The starting design is an antibody Fv directed at a CbiX/SirB N-terminal domain-containing protein from a Leptospiraceae bacterium. All structures here are models, and designs are judged by prediction, with no affinity measured.

Target: MRSNRGFILLDHGSRRAEANAVVEAVAGEIQNRRPDLSVAWAHLEICPPDLRSVVANMAEDGKREIIVHPFMLAPGKHAARDIPGLVATLESEYPQISFRVTAPIGAHPDLATIVLDRAKV

Starting design: VH: EVQLLESGGGLEQPGGSLRLSCVVSGFTGRPDQMNWVRQAPGKGLEWVAIIQRILDSTYHADSVKGRFTISRDDSKNTLFLQMNNLRAEDTAVYYCTTLYWDDDDEMSVFWGQGTLVTVSS VL: DIVMTQSPLSLPVSPGEPASISCRSTQSLLTDGYDLLDWYLQKPGQSPQLLIYLADNRASGVPDRFSGSGSGTYFTLKISRVEAEDFGVYYCVQSLKYPITFGQGTKLEIK

Computed backbone of the complex, before any changes:
Amino acid sequence: MRSNRGFILLDHGSRRAEANAVVEAVAGEIQNRRPDLSVAWAHLEICPPDLRSVVANMAEDGKREIIVHPFMLAPGKHAARDIPGLVATLESEYPQISFRVTAPIGAHPDLATIVLDRAKV
Amino acid sequence: EVQLLESGGGLEQPGGSLRLSCVVSGFTGRPDQMNWVRQAPGKGLEWVAIIQRILDSTYHADSVKGRFTISRDDSKNTLFLQMNNLRAEDTAVYYCTTLYWDDDDEMSVFWGQGTLVTVSS
Amino acid sequence: DIVMTQSPLSLPVSPGEPASISCRSTQSLLTDGYDLLDWYLQKPGQSPQLLIYLADNRASGVPDRFSGSGSGTYFTLKISRVEAEDFGVYYCVQSLKYPITFGQGTKLEIK
């Protein structure tokens, strides 16, 4: 039985496998917590999977809503311009799918909690 | 010095076709974005189409969708606009542009001189 | 489509005086701490040239008499002292959503 909504964590991508493993692990944790979503991860560039290929798979699975989350602490000027353009292109290619781009992780207040927890103070 | 040279404009009848070319020189590598922008005589600027380096993503203005196709040939550093089923409303100067992000996350945009397309009976 | 509206459409200015041009969008252009709004100048008989990108960043080679400000849906281009080479048509443009859309232009003219 397939979920109605896709949820994609999007990072920059890296040549280093350890860096790419982070977004994959977080996507897995979100999937465990939200079985009502179809959770995936994608890279903006450098390595597979790319955003287009993940969206194509979700479209084939009949998703009608896709949420894109920029998995980035501090997106730069480059990414801030590129992500809306890529999503706009995909909206044109899949008019049957509703896309929404969320705010990035950024300086979300809960990050302070995570940092203090990691520091065990 | 980055230079853009458009060609392929001219006089055509309604329903006809033209192919515009834009040769980019003075830069090594692929621009982050390439665009066609047009300006009808005495009018403002109108964006026509974009091709992005990431995923070779393209998008066309509604007024030209299905009739115009943006493409590029990296081996020749050349941007194209295939224009089919031309209409009188397509009469304009057509500019090509390139957009670059440098290593300091600074943006540069270069424009060609434009090529005139006239569509009339 | 995001509609971009410039004001004024014509701005007569004497050289040496300041100038201010506004641009409004029908939707917020703010994403991830950046406003996806650029300013261009088209001098008579020339191709457009980039002045300001992401609302307030001067492009390379643009004199510091040009500055951009604003956020969300309202943006301003200012020229602290207009010089002879500044006359022409100024356009704002948004790139948050496709289609990319320009304002209708502001003609900066002598007098």
């Amino acid at each position: 039985m397939r979920s109605n909504r896709g949820f994609i964590l999007l990072d920059h991508g890296s040549r280093r496998a350890e860096a790419n493993a982070v977004v994959e692990a977080v996507a897995g944790e979100i999937q465990n917590r939200r079985p009502d979503l179809s959770v995936a991860w994608a890279h903006l560039e450098i390595c597979p999977p790319d955003l287009r290929s993940v969206v194509a798979n979700m479209a084939e699975d009949g998703k009608r809503e896709i949420i894109v989350h920029p998995f980035m602490l501090a997106p730069g000027k480059h990414a801030a311009r590129d992500i809306p353009g890529l999503v706009a292109t995909l909206e044109s290619e899949y008019p049957q799918i509703s896309f929404r781009v969320t705010a990035p992780i950024g300086a979300h207040p809960d990050l302070a909690t995570i940092v203090l927890d990691r520091a065990k103070v | 010095e980055v230079q853009l040279l458009e060609s392929g404009g001219g006089l055509e009848q309604p329903g006809g076709s033209l192919r515009l070319s834009c040769v980019v020189s003075g830069f090594t590598g692929r621009p982050d974005q390439m665009n066609w922008v047009r300006q009808a005589p005495g009018k403002g600027l109108e964006w026509v189409a974009i091709i992005q380096r990431i995923l070779d993503s393209t998008y066309h203005a509604d007024s030209v969708k299905g009739r115009f196709t943006i493409s590029r040939d990296d081996s020749k550093n050349t941007l194209f606009l295939q224009m089919n089923n031309l209409r009188a409303e397509d009469t304009a100067v057509y500019y090509c542009t390139t957009l670059y992000w440098d290593d300091d996350d600074e943006m540069s945009v270069f424009w060609g001189q434009g090529t005139l397309v006239t569509v009339s009976s | 489509d995001i509609v971009m509206t410039q004001s004024p459409l014509s701005l007569p200015v004497s050289p040496g005086e300041p100038a201010s041009i506004s641009c409004r969008s029908t939707q917020s252009l703010l994403t991830d701490g950046y406003d996806l709004l650029d300013w261009y100048l088209q001098k008579p008989g020339q191709s457009p040239q980039l002045l300001i990108y992401l609302a307030d960043n001067r492009a390379s080679g643009v004199p510091d008499r040009f500055s951009g400000s604003g956020s969300g849906t309202y943006f301003t281009l200012k020229i602290s002292r207009v010089e002879a080479e500044d006359f022409g048509v100024y356009y704002c443009v948004q790139s948050l959503k496709y289609p990319i859309t320009f304002g209708q232009g502001t003609k900066l003219e002598i007098k």

Heavy and light chain residues carry the prefixes H: and L: and are numbered sequentially along each chain, not by an antibody scheme. Target residues have no prefix.

The Fv straddles the helical stretch from K77 to S92. CDR-H3 and the light chain surround K77 and R81, while CDR-H2 reaches across to E45, D50 and R52. CDR-L1 extends toward P104. Each design is made from the best so far, the incumbent, and compared with it.

## Design 1

H:Q33E changes a CDR-H1 glutamine that only grazes R81 and D82. The result is a better predicted binder and becomes the incumbent. The glutamate packs against R81 and forms a salt bridge with it, which probably outweighs the nearby like charge of D82.

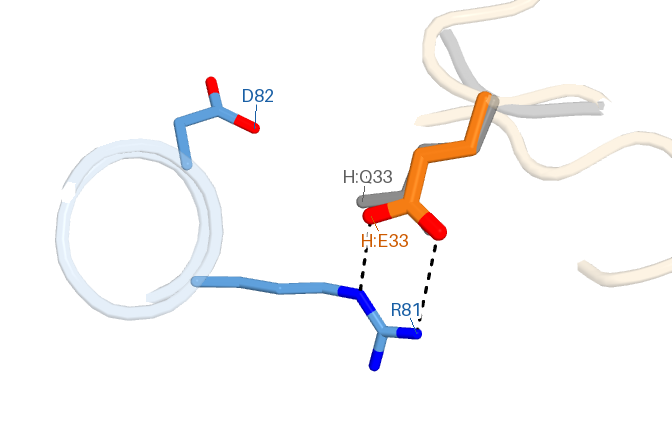
H:Q33E beside R81 and D82, with the old side chain gray, the new one orange and target residues blue. Dashes in these pictures mark polar contacts in a single prediction; the description keeps to bonds found in a majority of the models.

## Design 2

H:L55Q + H:W101F alters a leucine resting on D50 and a CDR-H3 tryptophan lying against K77, H78 and R81. Predicted binding is about the same, so the incumbent stays. Both replacements keep those contacts, suggesting that a smaller aromatic ring suffices at H:101.

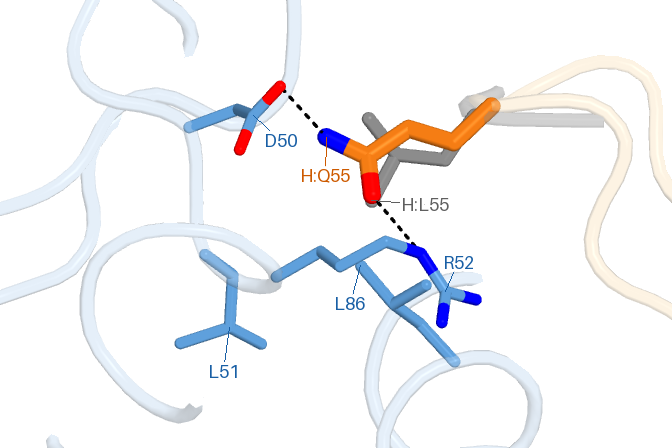
H:L55Q with D50, L51, R52 and L86.

## Design 3

H:E33P + H:S57N replaces the glutamate paired with R81 and a CDR-H2 serine that hydrogen-bonds to R52 and touches T89. This is a far poorer predicted binder and is dropped. It cannot be placed reliably on the target. Proline removes the charge and restricts the backbone, a plausible cause, though the asparagine may contribute.

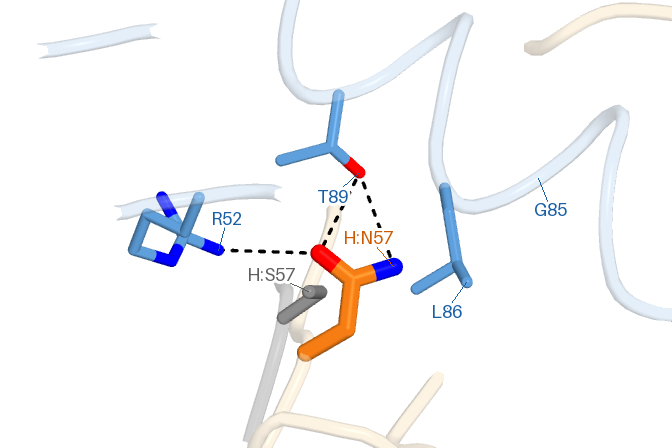
H:S57N with R52, G85, L86 and T89.

## Design 4

L:D32F + L:Y98A changes a CDR-L1 aspartate against P75 and P104 and a CDR-L3 tyrosine against G85 and A88. The design is an equally good predicted binder, and the incumbent remains. Phenylalanine spreads over a nonpolar patch including P70, I83 and V101, while alanine hardly reaches A88. A gain at one site may be cancelling a loss at the other.

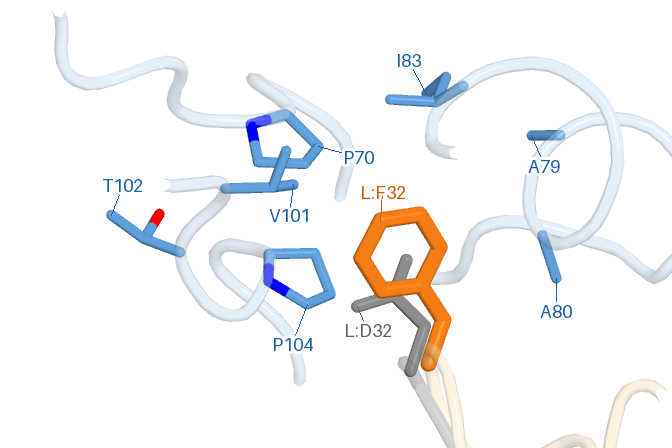
L:D32F with P70, A79, A80, I83, V101 and P104.

## Design 5

In H:D105R + L:D38N + L:L54F + L:Y98F, the first aspartate hydrogen-bonds to the backbone of K77 and H78, and the second pairs with R81. The leucine touches K77, and the tyrosine G85 and A88. A far poorer predicted binder results and is set aside. The model finds no dependable binding position. Removing two acids and adding an arginine beside a basic surface is a likely reason.

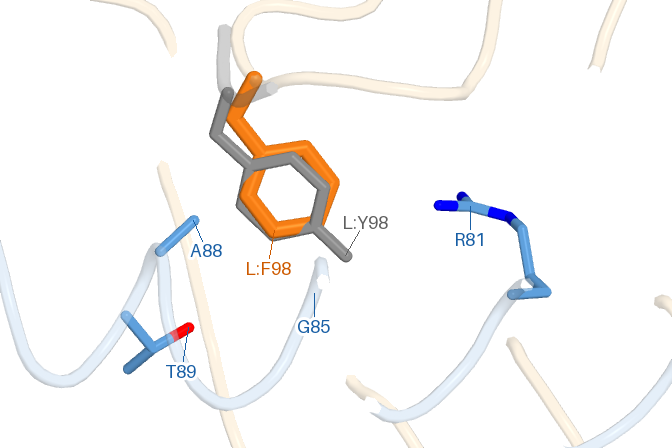
L:Y98F with R81, G85, A88 and T89.

## Design 6

H:S57G + L:D32I revisits the serine at R52 and T89 and the aspartate at P75 and P104. The pair gives a better predicted binder, which takes over as incumbent. Isoleucine adds contacts with P70, A80, I83, P84 and V101, a surface that should suit hydrocarbon better than a charge. Glycine gives up the serine's hydrogen bond, but H:L55 regains a backbone bond to R52, and L:K97 pairs with E91. The new packing is an attractive explanation, although neither mutation is tested alone.

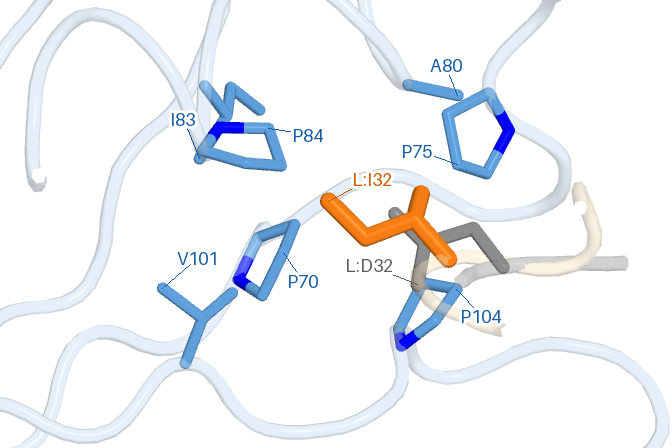
L:D32I with P70, P75, A80, I83, P84, V101 and P104.

## Design 7

H:D105Y + L:T31K + L:D38E + L:K97E changes the aspartate bonded to the K77 and H78 backbone, a threonine skimming A80 and P84, and the salt-bridge partners of R81 and E91. The incumbent stays, as this is a much poorer predicted binder. L:E38 still pairs with R81, and L:K31 reaches P84 and V101. However, the tyrosine loses the backbone bonds and L:E97 loses E91, and either loss could matter.

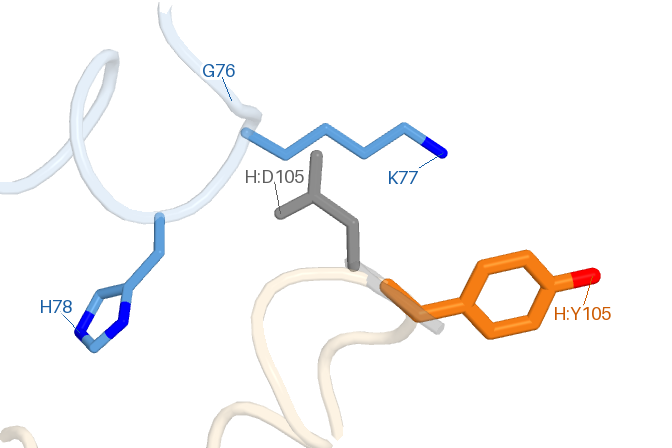
H:D105Y with G76, K77 and H78.

## Design 8

H:D32K + H:R53L + H:Y59F + H:L99R replaces, in order, a hydrogen bond to H78, a salt bridge to E45, packing on T89 and S92, and packing on R81. It is a far poorer predicted binder and goes no further. H:K32 pairs with D82 and H:F59 adds A88, but H:L53 leaves the interface. H:R99 puts positive charge beside R81, and the H:E33 salt bridge disappears. The broken charge pairs probably outweigh the gains.

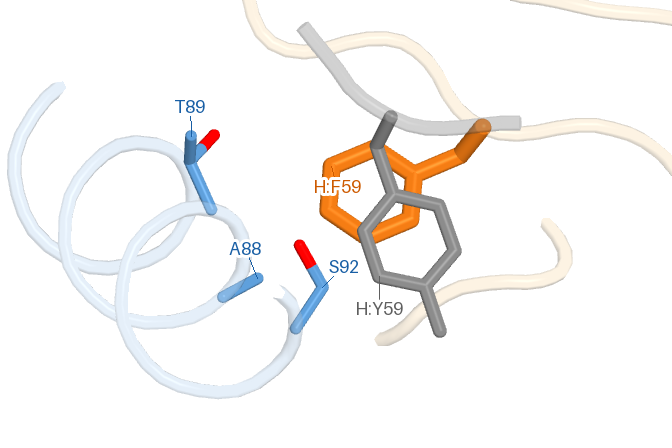
H:Y59F with A88, T89 and S92.

## Design 9

H:L99F + H:D105N alters the leucine against R81 and the aspartate bonded to the K77 and H78 backbone. This poorer predicted binder leaves the incumbent in place. Asparagine, though similar in size to aspartate, loses those bonds. Phenylalanine still touches R81, but H:E33 and H:M107 no longer pack there, perhaps because the ring crowds them.

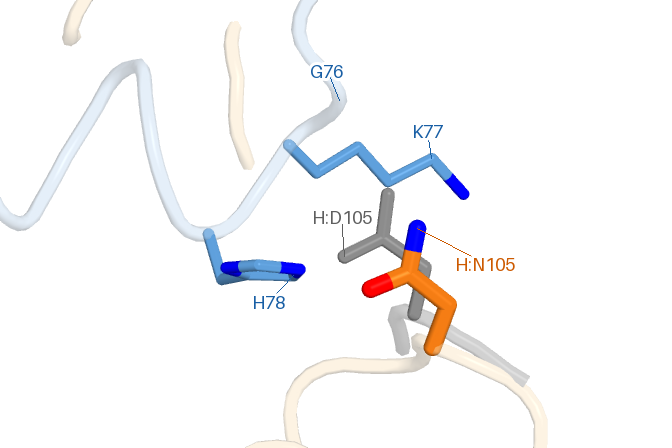
H:D105N with G76, K77 and H78.

## Design 10

H:L99E + H:W101N + L:T31M + L:L36M changes the leucine on R81, the tryptophan across K77, H78 and R81, the threonine near A80 and P84, and a leucine on R81 and P84. The combination is a much poorer predicted binder and is discarded. H:E99 pairs with R81, but H:E33 stops doing so, so one salt bridge merely replaces another. H:N101 bonds to H78 but loses K77, and both methionines touch P84. Thinner packing around K77 and R81 may explain the decline.

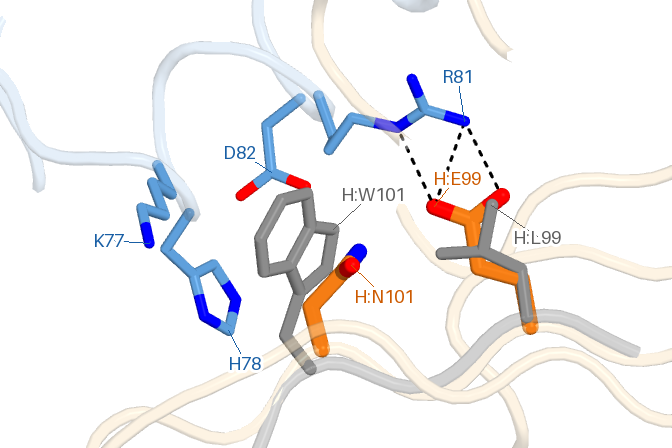
H:W101N and H:L99E with K77, H78, R81 and D82.

## Design 11

In H:L55P + H:Y59N + H:D105R + L:Y53A, the leucine touches D50 and L86 and makes a backbone bond to R52. H:Y59 rests on T89 and S92, H:D105 holds the K77 and H78 backbone, and the framework residue L:Y53 brushes K77. Again the incumbent stands, against a far poorer predicted binder. Proline shifts to L86 and T89 without the R52 bond, H:N59 bonds to S92, and the alanine makes no lasting contact. Arginine forfeits the backbone bonds beside the like-charged K77, making it a suspect.

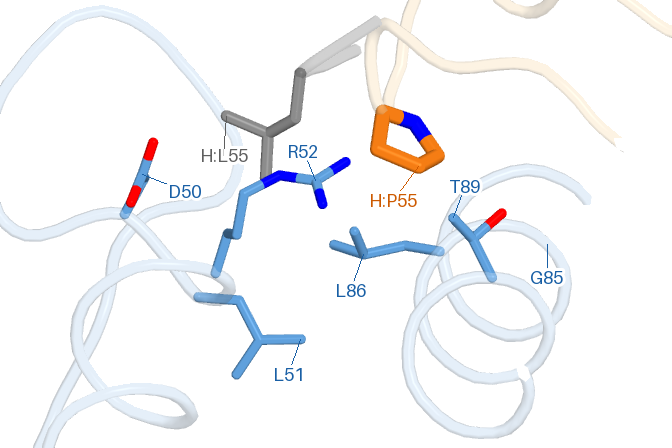
H:L55P with D50, R52, L86 and T89.

## Design 12

H:L55K + H:D105Q + L:I32M + L:Y34W changes the same leucine and aspartate, the isoleucine on the nonpolar patch, and a tyrosine over G76, K77 and A80. The design is neither a better nor a poorer predicted binder, and is not kept. Lysine pairs with D50, methionine covers most of the patch, and tryptophan adds a bond to the P75 backbone. Glutamine preserves the bonds to K77 and H78, suggesting that these matter more than a charge at H:105.

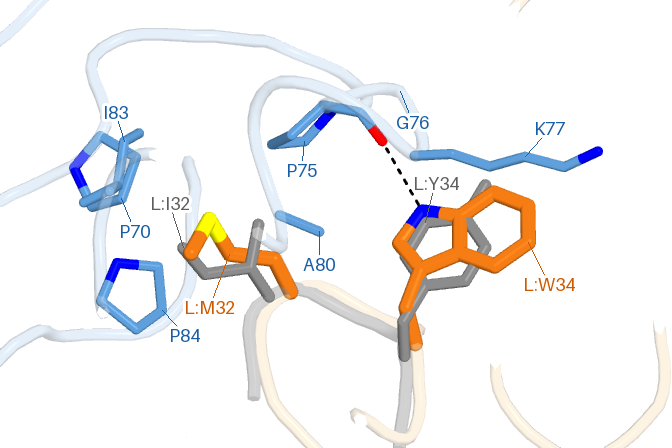
L:I32M and L:Y34W with P70, P75, G76, K77, A80 and I83.

## Design 13

H:L55V + H:G57S + L:D38P + L:L54I alters the leucine at D50, R52 and L86, the glycine near R52 and T89, the aspartate paired with R81, and the leucine on K77. The outcome is a far poorer predicted binder, also dropped. Serine and isoleucine change little locally, while valine keeps only L86. Proline removes the salt bridge, and H:E33 and H:M107 stop packing on R81, so disruption there is a likely cause.

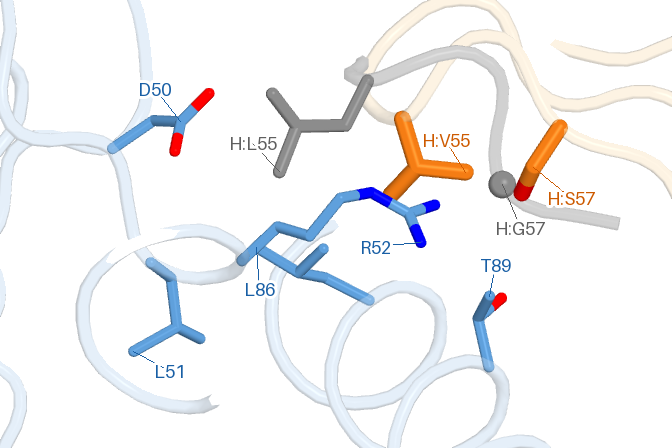
H:L55V and H:G57S with D50, R52, L86 and T89.

## Design 14

H:P31F + H:Q52R + H:L55Q + H:W101F changes a proline with no stable target contact, a glutamine bonded to the G85 backbone, the leucine at D50, R52 and L86, and the tryptophan on K77, H78 and R81. This design is a better predicted binder and becomes the incumbent. H:F31 stays off the target, H:R52 packs on G85, H:Q55 keeps only D50, and H:F101 retains the tryptophan's partners. H:R53 gains a salt bridge to D82, while H:L99 and L:S95 lose hold of R81. The last two mutations were neutral together in design 2, which points tentatively to the first two, but their own contacts do not explain the gain.

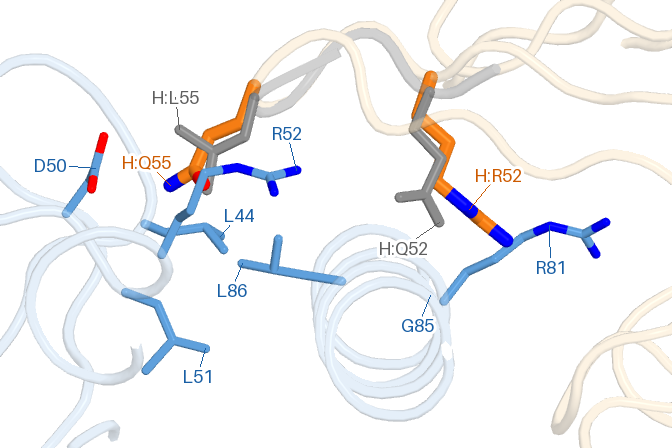
H:L55Q and H:Q52R with D50, R52, R81, G85 and L86.

## The best design and the target's preferences

Design 14 is the best overall, a far better predicted binder than the start, with a confidently modelled interface. It carries H:P31F + H:Q33E + H:Q52R + H:L55Q + H:S57G + H:W101F + L:D32I.

Final sequence: VH: EVQLLESGGGLEQPGGSLRLSCVVSGFTGRFDEMNWVRQAPGKGLEWVAIIRRIQDGTYHADSVKGRFTISRDDSKNTLFLQMNNLRAEDTAVYYCTTLYFDDDDEMSVFWGQGTLVTVSS VL: DIVMTQSPLSLPVSPGEPASISCRSTQSLLTIGYDLLDWYLQKPGQSPQLLIYLADNRASGVPDRFSGSGSGTYFTLKISRVEAEDFGVYYCVQSLKYPITFGQGTKLEIK

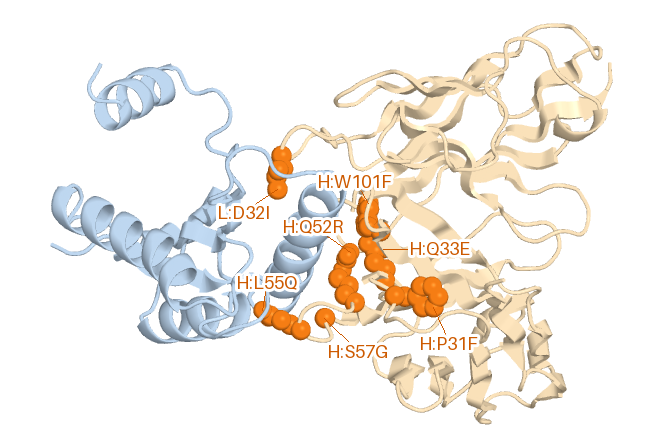
The whole final complex, with the target pale blue, the binder pale orange and side chains that differ from the start as orange spheres.

The predictions favor acids at H:33 and L:38 around R81, and an aromatic ring at H:101 across K77, H78 and R81. At H:105 they favor aspartate or glutamine, which hydrogen-bond to the K77 and H78 backbone. The patch around P70, I83 and V101 appears to suit a hydrophobic L:32, and the acidic E45 and D82 suit arginine at H:53. H:55 tolerates leucine, glutamine or lysine, all of which reach D50.

The predictions argue against adding positive charge beside K77 or R81, putting proline at contact positions, and replacing H:L99, where every substitution accompanies lost H:E33 packing on R81. Only H:Q33E is tested alone, so the other preferences are inferences from combined mutations.